The target is a DUF1877 family protein from unclassified Thiothrix.

Target sequence: MCLDISTIGDANTGILLQYPRLVWDIVFPQYSNLLTTRNEYSPEENMGSGLLHRNSFEPEPVTFKESLGEYWHGLHYLMCQEVWCGSLPDAFLIDGGEFVGDVDVGYGPARVFTAKEVEGIARSVLRKTRRDLTTSFDASKMLDFDIYPQIWDNENALATCLERFSSLQAFLKNAVDNQLGMVLYLSRRD

Starting binder sequence: MKPFYVKFRGSVLQFIEREDEDGEIYYRVFQIPLRDTPPLFPNGSERLSPEEVAEFIAELKRRQ

The two are predicted to dock like this:
Amino acid sequence: MCLDISTIGDANTGILLQYPRLVWDIVFPQYSNLLTTRNEYSPEENMGSGLLHRNSFEPEPVTFKESLGEYWHGLHYLMCQEVWCGSLPDAFLIDGGEFVGDVDVGYGPARVFTAKEVEGIARSVLRKTRRDLTTSFDASKMLDFDIYPQIWDNENALATCLERFSSLQAFLKNAVDNQLGMVLYLSRRD
Amino acid sequence: MKPFYVKFRGSVLQFIEREDEDGEIYYRVFQIPLRDTPPLFPNGSERLSPEEVAEFIAELKRRQ
Repeated sequence: MCLDISTIGDANTGILLQYPRLVWDIVFPQYSNLLTTRNEYSPEENMGSGLLHRNSFEPEPVTFKESLGEYWHGLHYLMCQEVWCGSLPDAFLIDGGEFVGDVDVGYGPARVFTAKEVEGIARSVLRKTRRDLTTSFDASKMLDFDIYPQIWDNENALATCLERFSSLQAFLKNAVDNQLGMVLYLSRRD
Repeated sequence: MKPFYVKFRGSVLQFIEREDEDGEIYYRVFQIPLRDTPPLFPNGSERLSPEEVAEFIAELKRRQ
């Protein structure tokens, strides 16, 4: 199971929280063009004909996407030194933000963070170094703690964690530079 | 809102606190399979009252 991240503007965060099923346009963006005509009409507000109106996002001038792959739990542990808890903002991979309804997009609902919340997360995460994460890495402990996906004795585990961490930092910097929030979810990708 | 996590065999259970229209607290519970594990819920999740959550966690501990 992979943790996937996409930026979202705060106006679209509001729309997403009001209409949680729109999360599927984020999870499967390749179908967005096939769906653009579904919300070309707006029925009368007082008619209750919302059944004929499909809500859509406002256009995003820019969108950034990233995947932490299967390394999300390892990165959480390396940043927080906790398995299934920790303090925000560093615990953001498993905690914080707002749940996008009860729409199960793989392994539970997505979570969404505002641009302001992303700024707080980025301020903490961008200060961390690859050396900080390396200092926290301990293959025996991570296996003993049952850190997903139980690969921590592989010779490439730390190096891949550090590559994903650098990609996460680049994503957060791009989000902050563009005043964007983010949507996080556990997908069924292998 | 703050999820909490309970480990059960090869899964972790994510408990999400919710509030209904009357202000009553309930939980959505999602199973996250960290290994090949049997489903605990027919549809991968369940809605539980706070009392049912306490009973469910107690049952999980007895089965561990």

All structures and changes in binding described here come from computation, not measurement.

## Candidate 1

Pro3Ser, in the binder's first strand, raises computed binding sharply. Serine keeps proline's contact with target Phe99 but not with target Asp95, which also loses its salt bridge to binder Lys2. These losses do not explain the gain. The candidate becomes the template, the best design so far and the basis for further substitutions.

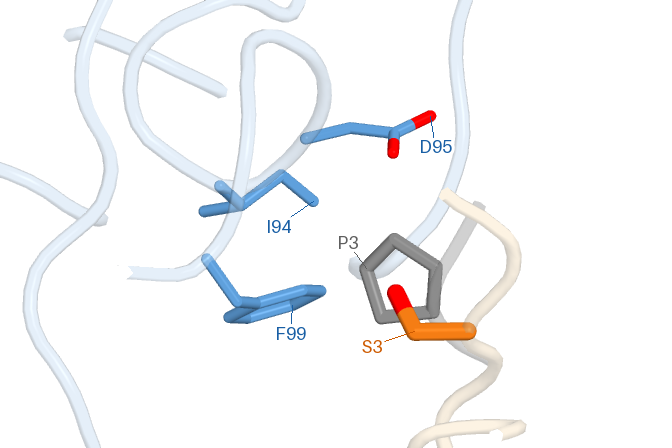
Pro3Ser beside target Ile94, Asp95 and Phe99, with the old side chain gray, the new one orange and target residues blue. Dashes in these pictures mark polar contacts in a single prediction; the text follows the consensus of the predictions, so the two can differ.

## Candidate 2

Tyr5Phe, in the same strand, leaves computed binding about level. Both rings rest against target Trp84 and Ile94, but phenylalanine lacks the hydroxyl that hydrogen-bonds to the Ile94 backbone. That bond apparently adds little, and the template stays.

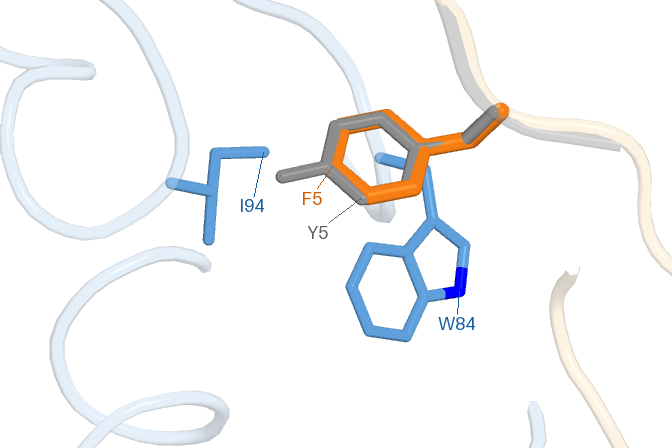
Tyr5Phe with target Trp84 and Ile94.

## Candidate 3

Tyr5Phe, combined with Ile32Leu in the third strand and Thr37Val in a loop, is computed to be favorable. Leucine, like isoleucine, meets target Met1 and Leu186, while position 37 has no lasting target contact. Binder Pro33 gains contact with target Met1, and binder Gln14 loses target Phe99. Since Tyr5Phe alone is neutral, better packing around leucine is a plausible but unisolated cause. All three substitutions enter the template.

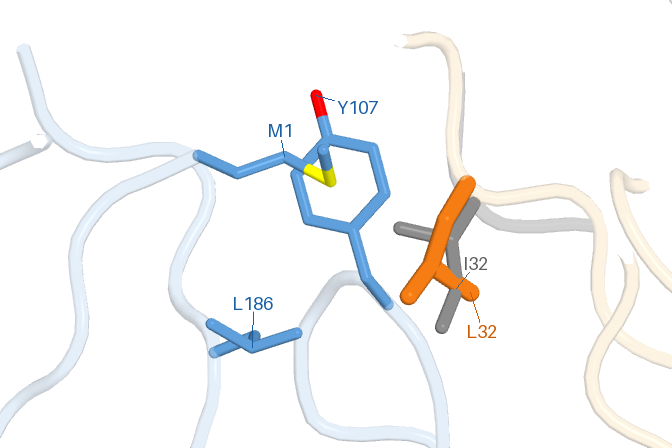
Ile32Leu with target Met1, Tyr107 and Leu186.

## Candidate 4

With Met1Pro at the binder's amino terminus, Arg18Tyr in the second strand and Arg28Leu in the third, computed binding goes up. Tyrosine preserves the hydrogen bond to the backbone of target Gly101 and adds packing against target Asp102. Leucine also touches Asp102 but gives up arginine's salt bridge, and proline only grazes target Gly96. Packing may suit this target loop better than charge pairing does. All three are carried forward.

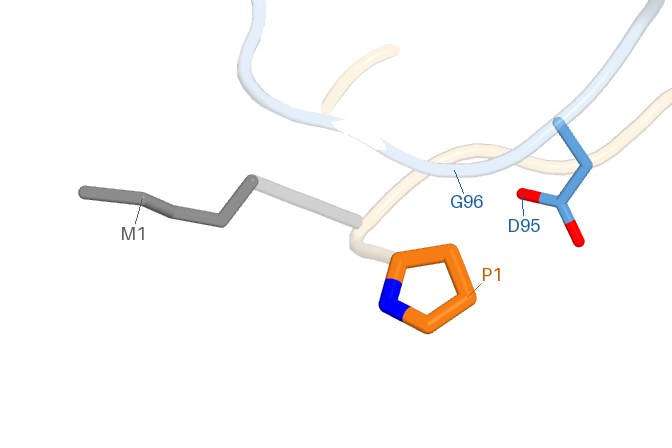
Met1Pro near target Asp95 and Gly96, with the old binder laid onto the new pose.

## Candidate 5

Tyr18Arg, Phe30Trp and Leu32Ile together are computed to be unfavorable. Tryptophan, in the third strand, covers the same target residues as phenylalanine: Asp104, Gly108 and Pro109. Arginine loses the packing against target Asp102, isoleucine loses target Leu186, and binder Pro33 parts from target Met1. Thinner packing may account for the decline, and the template is kept.

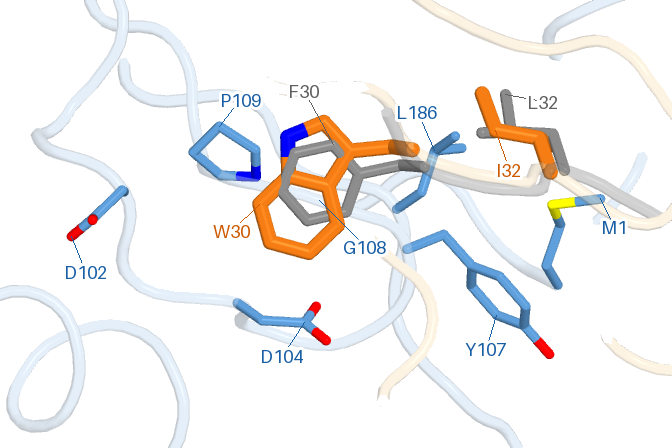
Phe30Trp and Leu32Ile with target Met1, Asp104, Gly108, Pro109 and Leu186.

## Candidate 6

Arg35Lys, in the loop after the third strand, makes no appreciable difference to computed binding. Either side chain forms a salt bridge with target Asp146 and lies against target Gln150, suggesting that either positive residue serves. The template retains arginine.

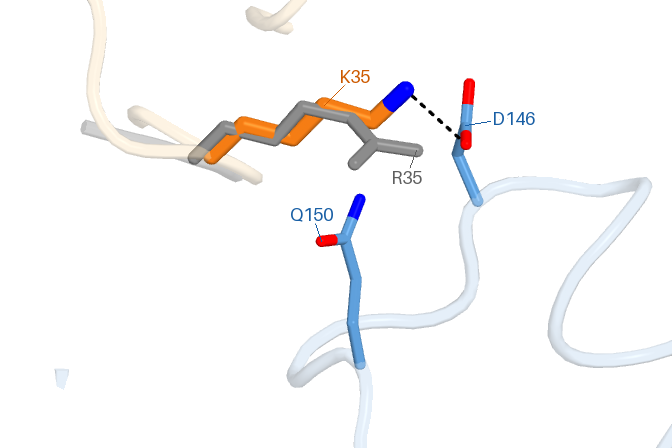
Arg35Lys with target Asp146 and Gln150.

## Candidate 7

Val12Leu, Pro33Glu and Leu34Gly make the design far less likely to bind, by the model. Position 12, in the second strand, still touches target Trp84. Glutamate exchanges proline's packing against target Met1 and Tyr107 for a faint contact with target Tyr148. Glycine, in the following loop, has no side chain to replace leucine against Trp84 and Tyr148, and binder Arg35 loses its salt bridge. Lost hydrophobic contact probably contributes, and none is adopted.

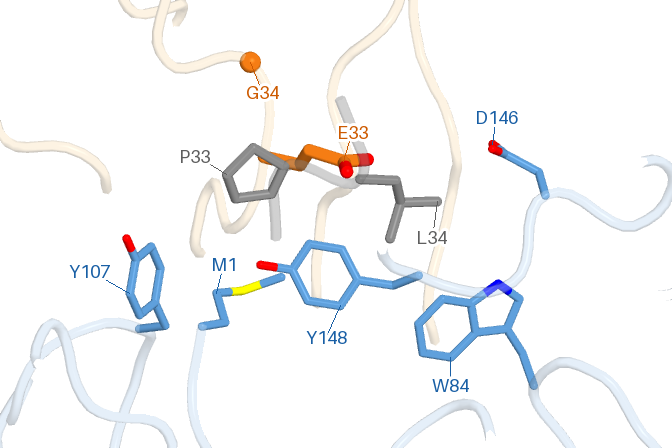
Pro33Glu and Leu34Gly with target Met1, Trp84, Tyr107 and Tyr148.

## Candidate 8

Phe5Tyr, Gln14Glu and Leu28Phe, one in each strand, send computed binding far down. In the template, these positions respectively meet target Trp84 and Ile94, brush target Ile94 and Phe99, and touch target Asp102. The candidate cannot be placed reliably on the target, so contacts offer no explanation. It is set aside.

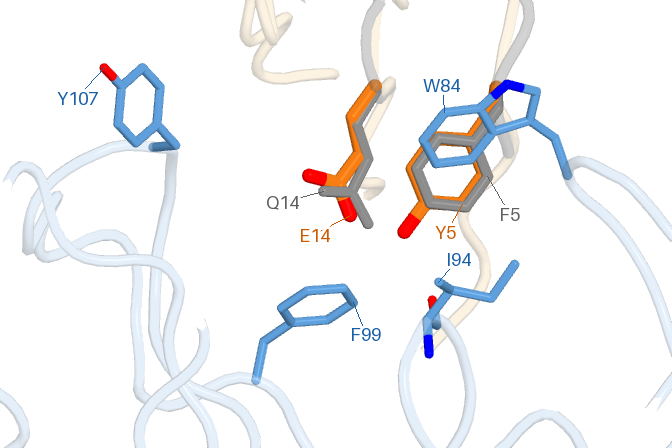
Phe5Tyr and Gln14Glu laid onto the template's pose, near target Trp84, Ile94 and Phe99.

## Candidate 9

Phe5Tyr with Phe30Asp and Leu34Ala is computed to be strongly unfavorable. No dependable bound arrangement emerges. Judging from the template, aspartate would put a negative charge near target Asp104 in place of a broad ring, and alanine would offer less surface to target Trp84 and Tyr148. The template stands.

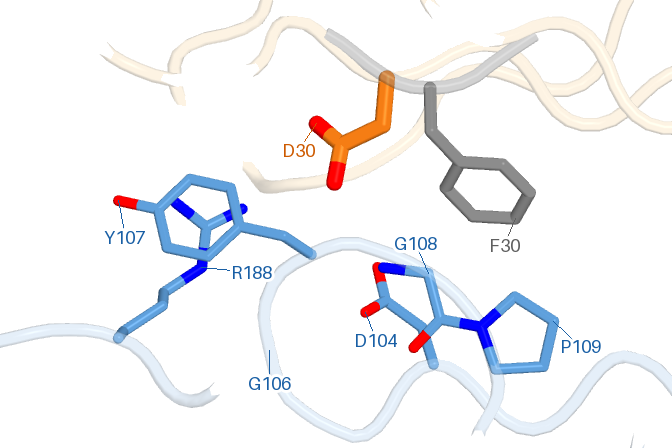
Phe30Asp with target Asp104, Gly108 and Pro109.

## Candidate 10

Ser3Ala, Phe5Tyr and Tyr18Arg lower computed binding. Alanine still touches target Phe99, and tyrosine restores the hydrogen bond to target Ile94. Arginine trades packing against target Asp102 for a salt bridge, while binder Tyr26 gains packing and a hydrogen bond there. The added polar bonds may not repay the cost of displacing water. None is carried forward.

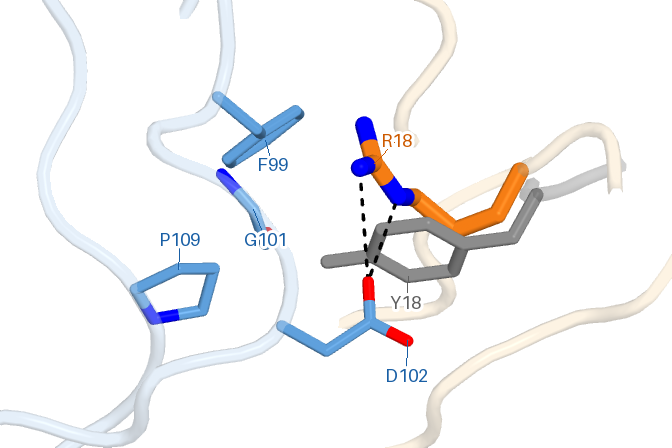
Tyr18Arg with target Phe99, Gly101, Asp102 and Pro109.

## Candidate 11

With Phe5Leu, Leu32Ile and Arg35Ala, the design is less likely to bind, by the model. Leucine at position 5 reaches target Trp84 but no longer Ile94, and alanine forfeits the salt bridge to target Asp146 and the contact with target Gln150. Isoleucine keeps its partners, but binder Pro33 and Lys7 lose packing against target Met1 and Asp146, respectively. Any of these losses could matter, and the template is unchanged.

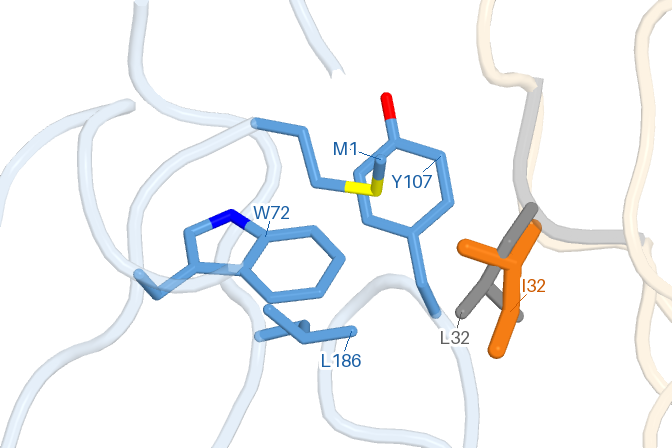
Leu32Ile with target Met1, Trp72, Tyr107 and Leu186.

## Candidate 12

Val12Ala, with Phe56Tyr and Arg63Leu in the binder's helix, is computed to be roughly neutral. Alanine still reaches target Trp84, which binder Leu32 now also touches, perhaps offsetting the smaller side chain. Neither helix position engages the target steadily, before or after. The template stays.

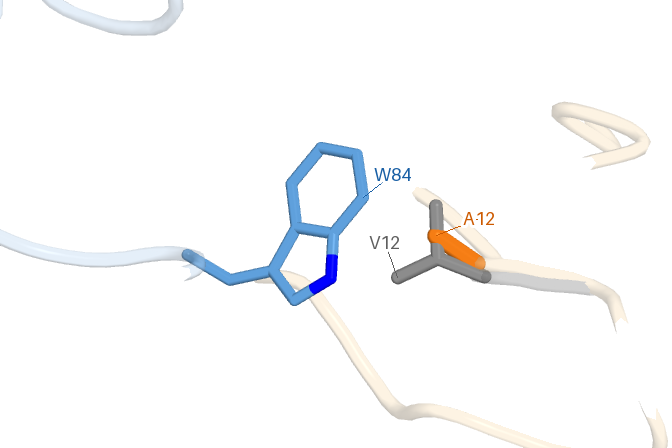
Val12Ala with target Trp84.

## Candidate 13

Leu34His alone drives computed binding steeply down. Histidine hydrogen-bonds to target Asp146 instead of packing against target Trp84 and Tyr148. Binder Lys7 loses its salt bridge and packing with Asp146, and binder Leu32 exchanges target Leu186 for Trp84. A polar bond appears to be a poor replacement for a nonpolar side chain against two aromatic rings, and leucine is retained.

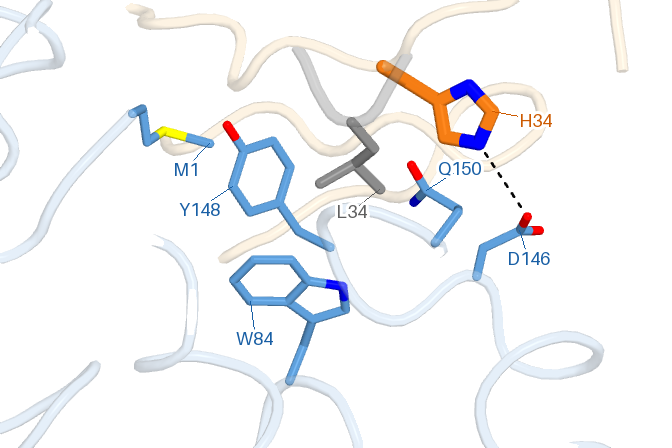
Leu34His with target Trp84, Asp146 and Tyr148.

## Candidate 14

After Phe30Tyr, computed binding holds about steady. Both rings lie across target Asp104, Gly108 and Pro109, and the added hydroxyl makes no new bond to the target. The ring seems to be the useful feature, and the template keeps phenylalanine.

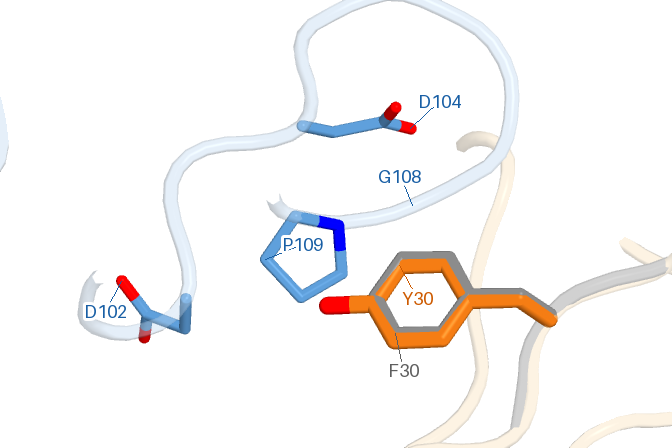
Phe30Tyr with target Asp102, Asp104, Gly108 and Pro109.

## Candidate 15

The combination of Tyr18Phe, Leu28Tyr and Leu32Ile is computed to be unfavorable. Phenylalanine keeps the packing at position 18 but cannot hydrogen-bond to target Gly101, while position 28 still meets target Asp102. Binder positions 32, 33 and 34 lose target Leu186, Met1 and Tyr148, respectively. The missing bond and looser packing are both possible causes, and the candidate is dropped.

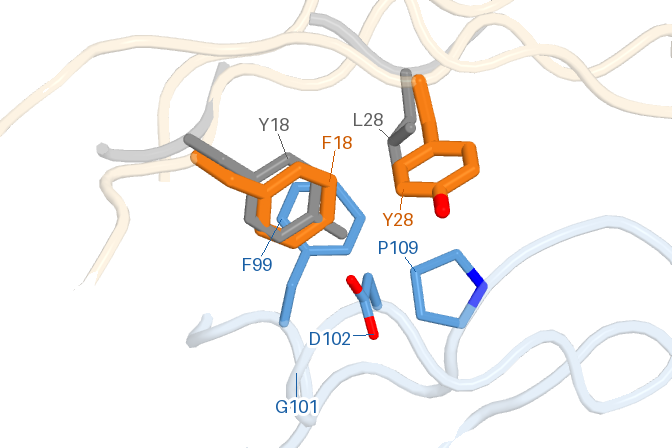
Tyr18Phe and Leu28Tyr with target Phe99, Gly101, Asp102 and Pro109.

## Candidate 16

With Val12Phe, Pro33Met and Leu34Val, computed binding goes down sharply. Phenylalanine keeps target Trp84 and adds Asp146, while methionine keeps target Met1 but swaps Tyr107 for Tyr148. Valine makes no lasting contact, possibly because it is too short to reach leucine's aromatic partners. The template is kept.

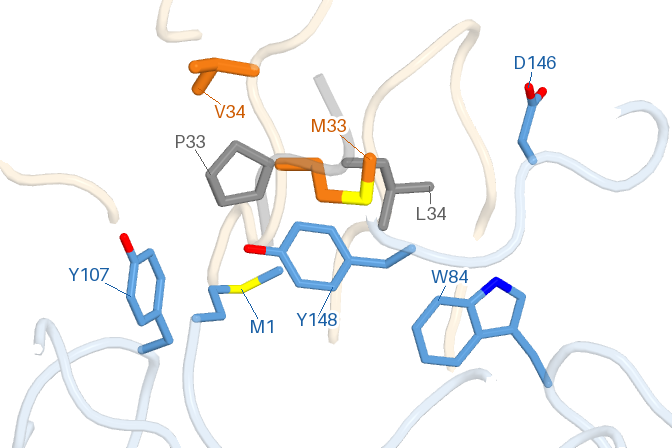
Pro33Met and Leu34Val with target Met1, Trp84, Tyr107 and Tyr148.

## Candidate 17

Lys7Arg, Pro33Trp and Leu34Val leave the design much less likely to bind, by the model. Arginine, in the first strand, preserves the salt bridge to target Asp146 and shifts its packing to target Trp84. Tryptophan only skims target Met1 and Tyr148, and valine only Tyr148. Losing the close fit of proline and leucine is a likely cause, and none is adopted.

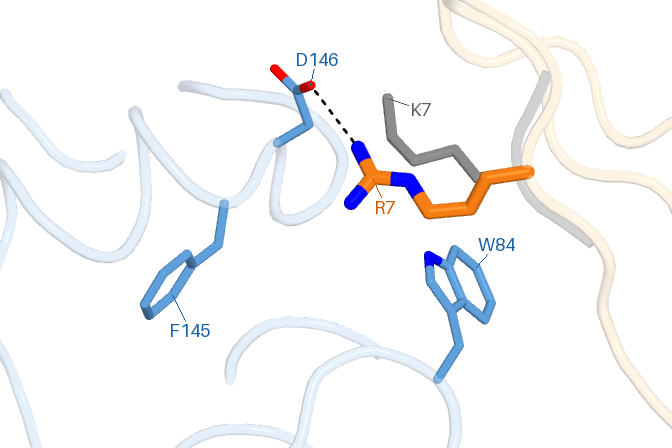
Lys7Arg with target Trp84, Phe145 and Asp146.

## Candidate 18

Tyr18Arg, Phe30Tyr and Leu32Ile bring computed binding down. Arginine keeps the hydrogen bond to target Gly101 but none of tyrosine's packing. Isoleucine loses target Leu186, and binder Pro33 loses target Met1. Phe30Tyr preserves its contacts and is neutral alone, which points toward the other two substitutions. The template stands.

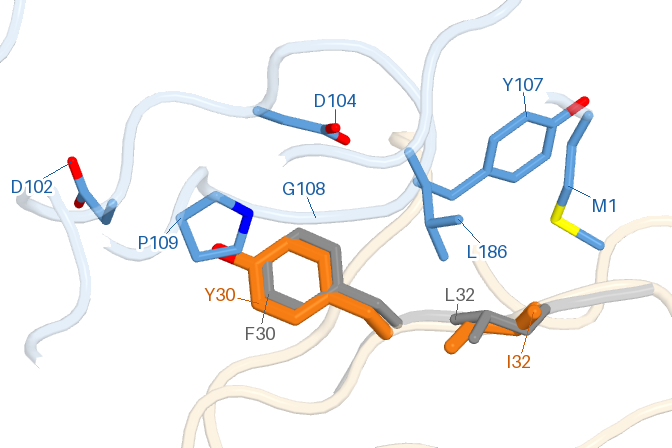
Phe30Tyr and Leu32Ile with target Met1, Asp104, Gly108, Pro109 and Leu186.

## Final design

Candidate 4 is the best overall, with computed binding far above that of the starting binder. It carries Met1Pro, Pro3Ser, Tyr5Phe, Arg18Tyr, Arg28Leu, Ile32Leu and Thr37Val.

Final binder sequence: PKSFFVKFRGSVLQFIEYEDEDGEIYYLVFQLPLRDVPPLFPNGSERLSPEEVAEFIAELKRRQ

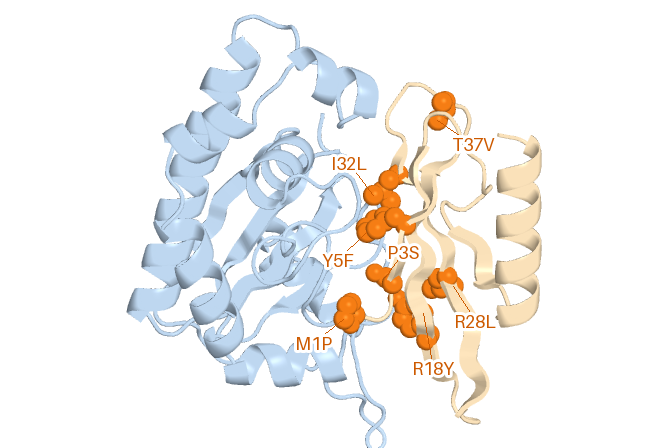
The final complex, with the target pale blue, the binder pale orange and side chains that differ from the start as orange spheres.

The predictions favor a largely nonpolar strand face and adjoining loop on the binder. Single substitutions give the clearest evidence: leucine far outperforms histidine at position 34, against target Trp84 and Tyr148, and serine far outperforms proline at position 3, beside target Phe99. Phenylalanine and tyrosine serve about equally at position 5, against target Trp84 and Ile94, and at position 30, over target Asp104, Gly108 and Pro109. Positive side chains at positions 7 and 35 pair with target Asp146, with lysine or arginine acceptable at 35.

Combined substitutions lend less direct support to binder Tyr18 and Leu28 at target Gly101 and Asp102, and to binder Leu32 and Pro33 around target Met1. The predictions disfavor every tested combination that replaces binder Tyr18 or Pro33, or returns isoleucine to position 32. Above all, they argue against shorter or polar side chains at position 34, since every candidate lacking that leucine shows a large fall in computed binding.